# Substitutions in a nanobody against ribosomal protein S11

Our starting design was a nanobody that sat across the strands of ribosomal protein S11 from Gelidiales. Every structure and outcome here was computed, and none was measured.

The target: MTNINYSKSLLLKVYFQPTNILFTLTFLEGSIVFWTSVGMWKIRGTKKLTLAAIEIALKAIFKKVAQLNCKFLHIELCGFNKNKKTITKLLKSGSTKIRSISDKTSNPHNGCRKKKSRRI

The starting nanobody: QLQLVESGGGLVQAGGSLRLSCTASGRPDVMGWFRQGPGKEREFVALIIIEFGIIYYADSVKGRFTISRDNAKNTLYLQMNSLKSEDTAVYYCAADNKPEVTLDEFKYWGKGTRVTVSS

Predicted starting complex, target first:
Amino acid sequence: MTNINYSKSLLLKVYFQPTNILFTLTFLEGSIVFWTSVGMWKIRGTKKLTLAAIEIALKAIFKKVAQLNCKFLHIELCGFNKNKKTITKLLKSGSTKIRSISDKTSNPHNGCRKKKSRRI
Amino acid sequence: QLQLVESGGGLVQAGGSLRLSCTASGRPDVMGWFRQGPGKEREFVALIIIEFGIIYYADSVKGRFTISRDNAKNTLYLQMNSLKSEDTAVYYCAADNKPEVTLDEFKYWGKGTRVTVSS
Repeated sequence: MTNINYSKSLLLKVYFQPTNILFTLTFLEGSIVFWTSVGMWKIRGTKKLTLAAIEIALKAIFKKVAQLNCKFLHIELCGFNKNKKTITKLLKSGSTKIRSISDKTSNPHNGCRKKKSRRI
Repeated sequence: QLQLVESGGGLVQAGGSLRLSCTASGRPDVMGWFRQGPGKEREFVALIIIEFGIIYYADSVKGRFTISRDNAKNTLYLQMNSLKSEDTAVYYCAADNKPEVTLDEFKYWGKGTRVTVSS
């Protein structure tokens, strides 16, 4: 087995919900490495996702991307939130080597177990 | 402080099934399963990011293991099907609720439950 260090490609998935936004960082083959949400950074006592909380969450993501010595970053967006355009702009302006951005909203992530039963 | 109690481990024949349970004393943001086989390092099995319902599996168990959660009982399950001898390990429940989480930095751990798969 060679010790040659190959450049890494990472996949950032952004899950939009009306009240929160989740970022998950995986290797390209799908192995999860890191995650954070904007809601984890919100100031207590406000229900709004602030620009400050969004920027803190994105800084955490880019810090981890830099720590992993990432060559290419692929981005998948899923869902809707009023901050989606702002987050997309901030992602593009970051100090990252973005290879692709795609919107998978019509094809949501299949890693979650679907709810099939009705409550009585 | 968050406590995790696993149960459901045991001896099972290859090809069989077993369900592990983990009950949490609090409200974590993420819960998951890890395992440590004889003479091996602890390895990731599966996790769920609870608010979003997002689930990840290790490649070695994908298609055979299913993670699920009972909110009323605050319990995480691992359904293990088509068990193989290489699935023999102590299975640990893990959880975290800090704003930045990596797979190797989970803060809270259970004591583990042993699973032995015989041929």

Numbering runs sequentially along each chain, without an antibody scheme. Binder V30, L47, I49, V101 and F106 gathered around target W35. In the binder's CDR2, F52 lay between target Y15, Q17 and N20 to L22, while Y56 reached target T24, T26 and I32. CDR3 ran along target F34 to T36 and touched the helix at M40 and W41. Each mutant of the nanobody was made from, and compared with, the best design so far, which I'll call the reference.

1. I54->V outperformed the starting design in silico and became the reference. Isoleucine had touched only target Y15, whereas valine also reached L22. The shorter branched side chain probably settled more easily into this hydrophobic patch.

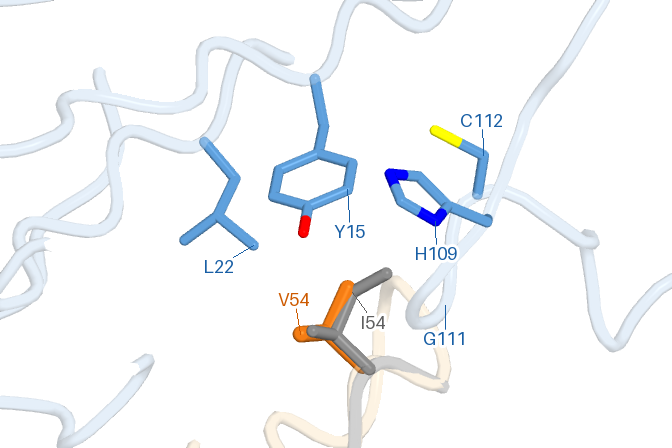
I54->V by target Y15 and L22, with the old side chain gray, the new one orange and target residues blue. The close-ups each come from a single predicted structure, whose polar contacts are dashed; the text follows the consensus of the predictions, so the two can differ.

2. With D96->N, the modelled interaction was essentially unchanged, and the reference stayed. Neither side chain had a lasting target contact, which may be why removing the charge mattered little.

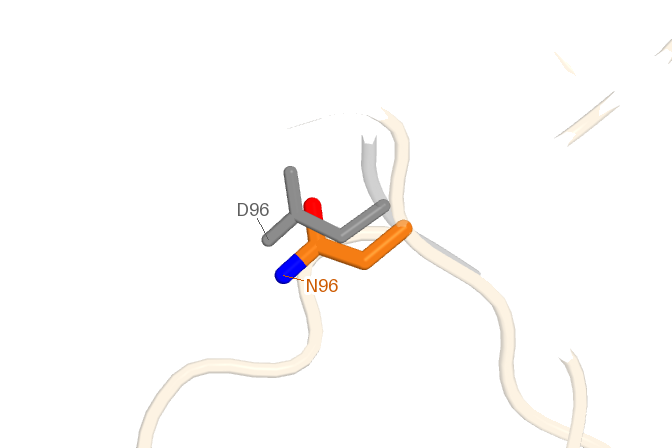
D96->N, with no target residue near enough to draw.

3. F52->Y + E100->D + L103->I underperformed badly in silico. F52 had nestled against target Y15 and its neighbours, E100 against target F34, W41 and A60, and L103 against target I32 and W35. The mutant could not be placed reliably, so we cannot tell which of these conservative substitutions did the harm.

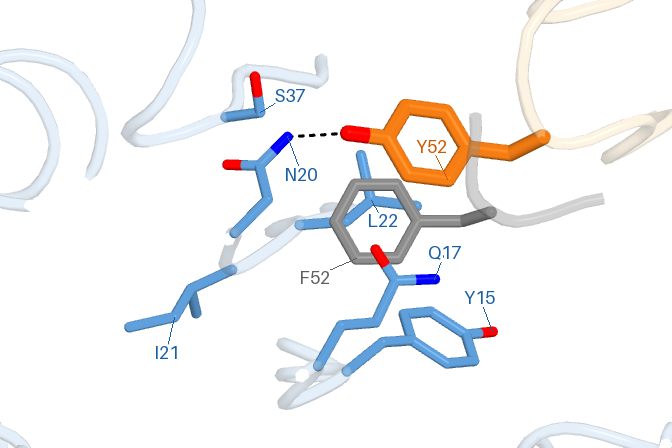
F52->Y among target Y15, Q17, N20, I21 and L22.

4. K98->G + P99->Y + V101->G + L103->V made the modelled interaction stronger, and all were carried forward. Tyrosine kept proline's contacts with target M40 and W41 but lost its backbone hydrogen bond to T36. G101 gave up packing against target W35 while keeping the backbone bond to it. V103 only grazed the target, as position 98 did throughout, and binder E100 left target W41. These thinner contacts don't explain the gain, though the glycines may have let the loop relax.

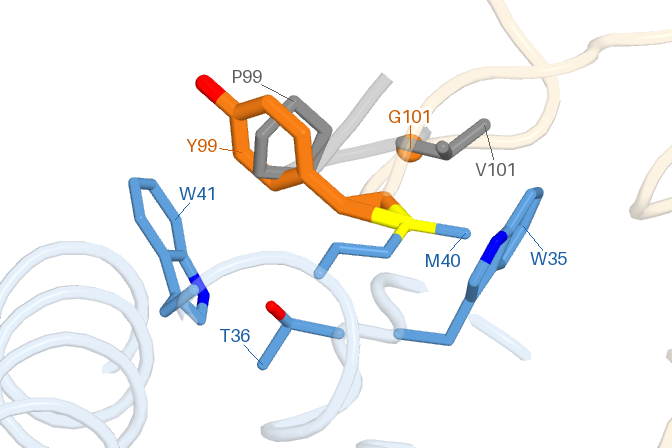
P99->Y + V101->G beside target W35, T36, M40 and W41.

5. After F52->N + G98->W + T102->I, the modelled interaction got far weaker, with no dependable pose. Asparagine replaced the ring beside target Y15 and L22, tryptophan added bulk near target M40, and isoleucine replaced the threonine on target F34. Any of these could have contributed.

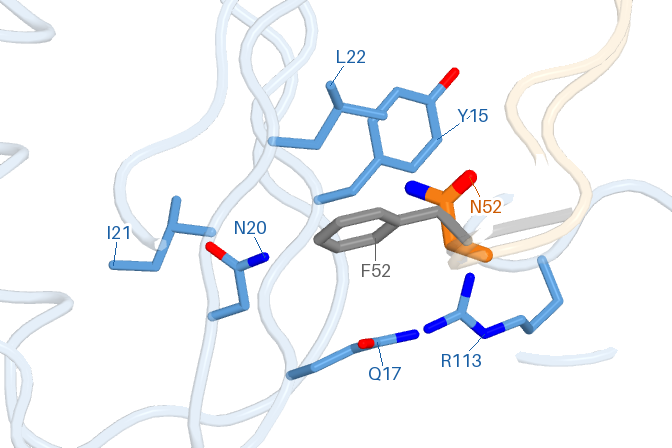
F52->N, laid onto the reference pose, near target Y15, Q17 and L22.

6. Y56->A alone underperformed severely in silico. The tyrosine had hydrogen-bonded to target Y15 and T24 and rested against T24, T26 and I32. With alanine, no convincing complex emerged. A methyl group offers neither a hydroxyl nor a broad flat surface, so I infer that this tyrosine was an anchor.

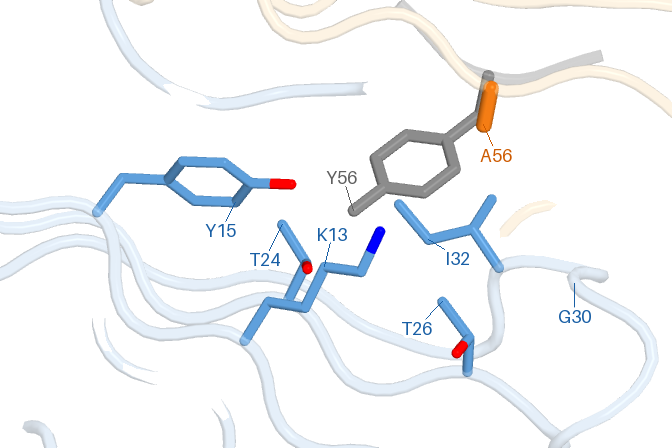
Y56->A facing target Y15, T24, T26 and I32.

7. L47->F + G98->A + Y99->F + F106->T left the modelled interaction much weaker and the placement uncertain. Binder L47 and F106 had both touched target W35, while positions 98 and 99 lay by target M40. Disturbed packing around that tryptophan is plausible, but was not isolated.

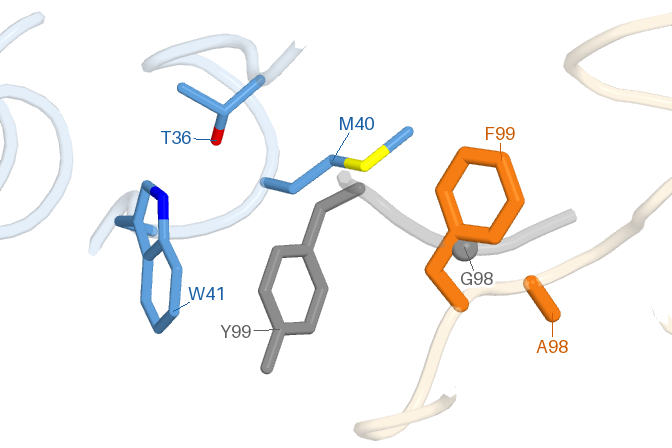
Y99->F + G98->A, laid onto the reference pose, near target T36, M40 and W41.

8. T102->I by itself underperformed by a wide margin in silico. Both side chains lay against target F34, and the mutant even gained packing on target I32 and a backbone bond to V33. The contacts don't account for the loss. Perhaps this position, near target K64, preferred a polar group.

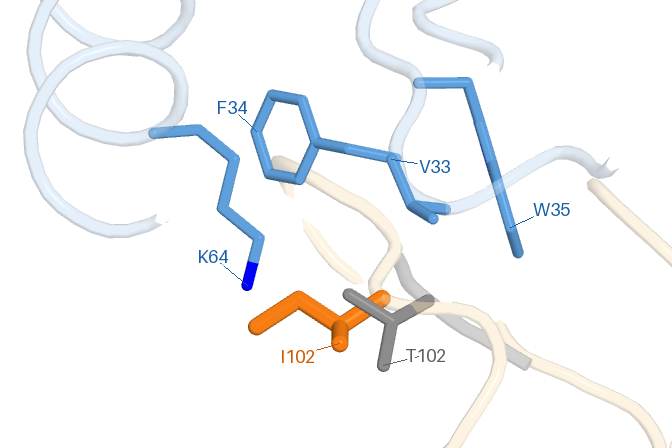
T102->I beside target F34 and K64.

9. D96->N + Y99->S + T102->D outperformed the reference in silico and replaced it. S99 traded packing on target M40 and W41 for a backbone bond to S37. D102 left target F34 for a salt bridge with K64, and N96 brushed target W35. Elsewhere, binder V103 gained packing and a backbone bond with target V33, binder L47 reached target I32, and binder D29 lost target M40. Longer backbone pairing and complementary charge are likely reasons, though I can't separate them.

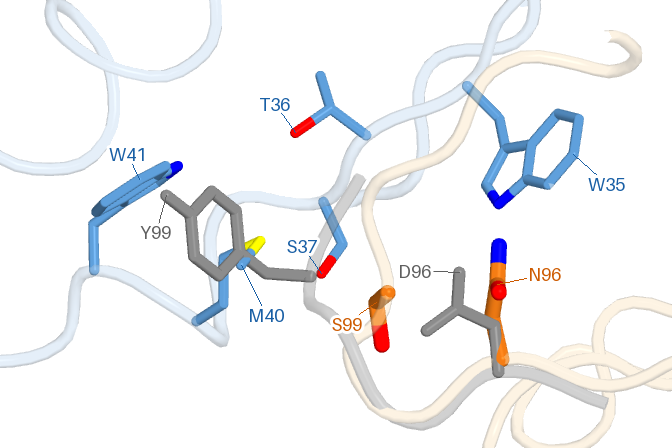
Y99->S + D96->N near target W35, S37, M40 and W41.

10. The mutant V30->A + E51->G + F106->P had a far weaker modelled interaction. A30 still touched target W35, but P106 did not, and binder L47 lost it too. G51 dropped the hydrogen bond to target N20, while bonding to target T36 passed from binder E100 to S99. Uncovering the tryptophan may have been costly.

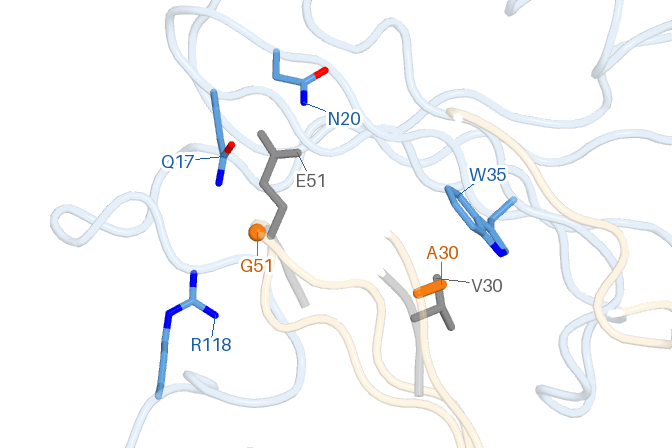
E51->G + V30->A with target Q17, N20 and W35.

11. G53->D + E100->Q + V103->M underperformed heavily in silico. Position 53, previously without a steady contact, skimmed target K114. Q100 kept the hydrogen bond to target T36 but lost M40. M103 added packing on target W35 yet lost the backbone bond to V33, suggesting that extra bulk was a poor exchange for strand pairing.

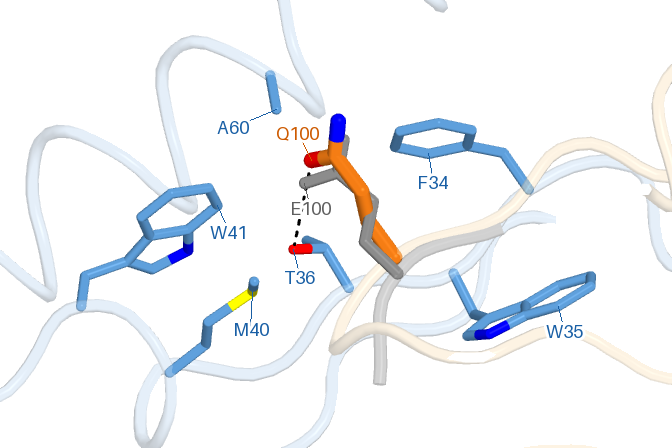
E100->Q beside target F34, T36 and M40.

12. With V54->I + Y56->K + S99->T + G101->P, the modelled interaction got much weaker, and no trustworthy pose remained. This reversed the helpful valine substitution and removed the anchoring tyrosine. Positions 99 and 101 had paired with target S37 and W35, and proline has no amide hydrogen to offer such pairing.

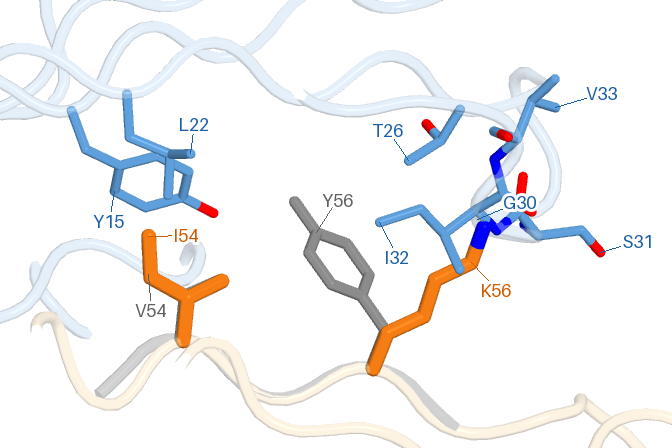
Y56->K + V54->I, laid onto the reference pose, near target Y15, L22, T26 and I32.

13. V30->I + I49->L + F52->D + G101->A greatly underperformed in silico, leaving the placement unresolved. Binder V30, I49 and G101 had all met target W35. Aspartate also put a charge where F52 had lain against target Y15, I21 and L22, a likely cost, although not an isolated one.

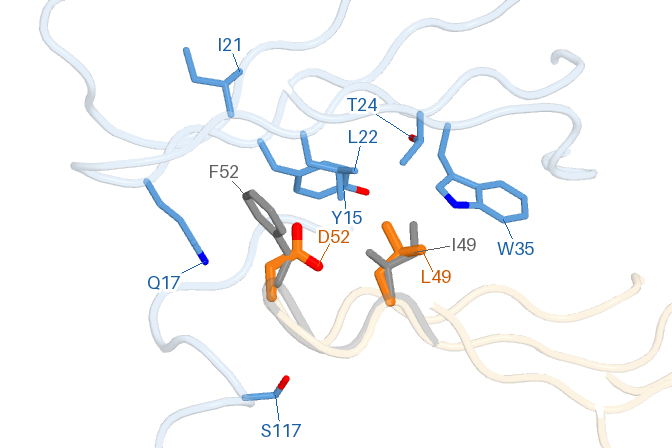
F52->D + I49->L, laid onto the reference pose, near target Y15, L22 and W35.

14. G53->T + S99->I + G101->Y + D102->I weakened the modelled interaction sharply, and the nanobody found no clear seat. G53 had made no steady contact, but losing D102 removed the partner of target K64. Larger residues at 99 and 101 may also have disturbed pairing with target S37 and W35.

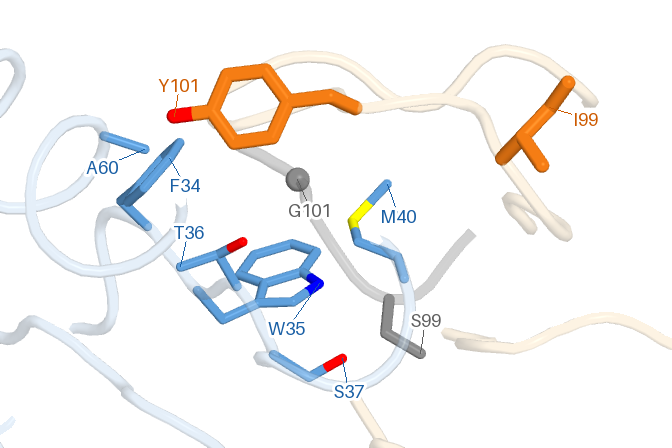
G101->Y + S99->I, laid onto the reference pose, along target F34 to S37.

15. E51->G + S99->Y + D104->Y + F106->W underperformed in silico. G51 swapped the hydrogen bond to target N20 for a backbone bond to Q17. Y99 kept its pairing with target S37 and added packing, W106 stayed on target W35, and position 104 remained unengaged. No obvious cause shows in these contacts.

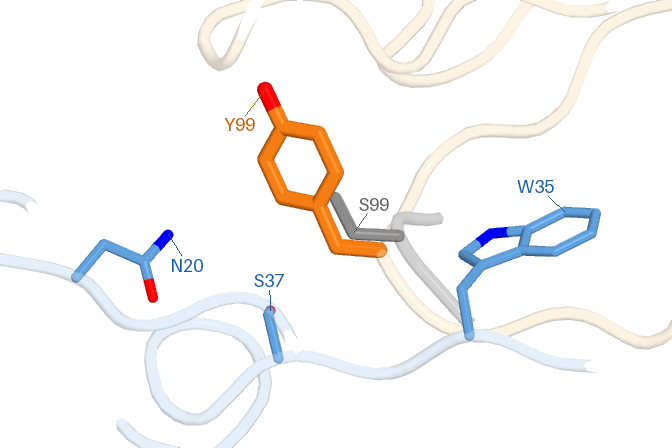
S99->Y near target N20, W35 and S37.

16. For P28->A + V30->A + I49->F + D102->E, the modelled interaction got weaker. The pose shifted, and F49 spread beyond target L22 and W35 to T24 and I32. A30 kept target W35, and position 28 stayed out of contact. E102 lay on target F34 without the K64 salt bridge, and binder E100 lost its bond to target T36. The larger ring or the longer acid may have upset the fit.

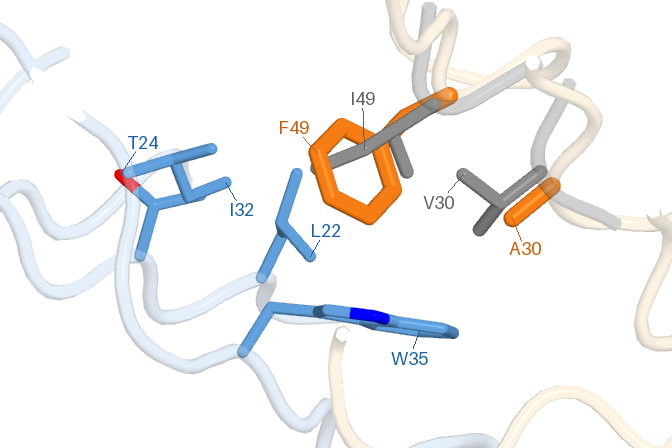
I49->F + V30->A by target L22, T24, I32 and W35.

17. M31->E + E51->G + S99->L roughly matched the reference in silico and was not kept. Position 31 had no steady contact either way, and G51 again traded target N20 for Q17. L99 preserved the backbone bond to target S37 and added packing, so that bond did not appear to need serine.

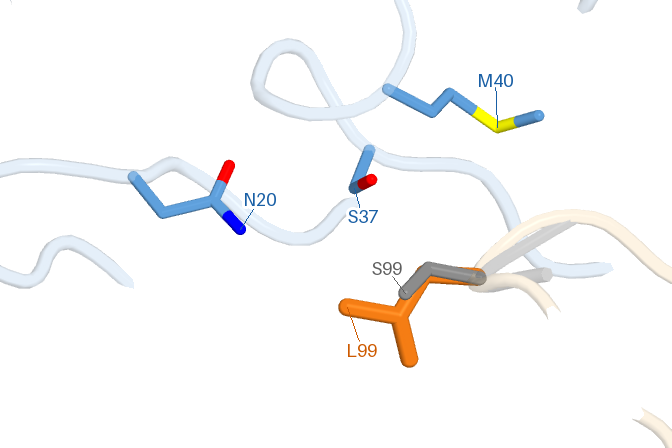
S99->L near target N20, S37 and M40.

The best design overall was mutant 9, which far outperformed the start in silico and had a confidently predicted interface. It carried I54->V + D96->N + K98->G + P99->S + V101->G + T102->D + L103->V.

Its sequence: QLQLVESGGGLVQAGGSLRLSCTASGRPDVMGWFRQGPGKEREFVALIIIEFGVIYYADSVKGRFTISRDNAKNTLYLQMNSLKSEDTAVYYCAANNGSEGDVDEFKYWGKGTRVTVSS

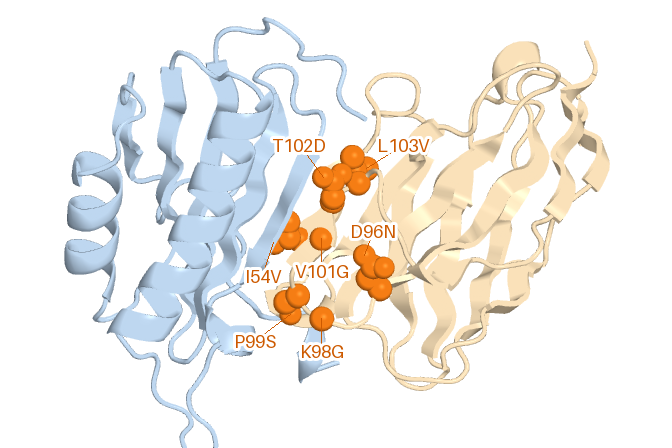
The final complex, with the target pale blue, the binder pale orange and side chains that differ from the start as orange spheres.

So what did this target want? In CDR2, the predictions favored tyrosine at 56, for both packing and hydrogen bonds, and valine over isoleucine at 54. Single substitutions support both. With less direct evidence, they favored binder F52 against target Y15 and L22, and a hydrophobic collar of binder V30, L47, I49 and F106 around target W35.

In CDR3, they favored backbone pairing of binder 99, 101 and 103 with target S37, W35 and V33. Position 99 accepted different side chains, while the best design had glycine at 101, valine at 103 and aspartate at 102 facing target K64. The predictions argued most directly against stripping the side chain at binder 56 or placing isoleucine at 102. More tentatively, they argued against replacing binder F52, thinning the collar, or adding bulk at the expense of backbone bonds.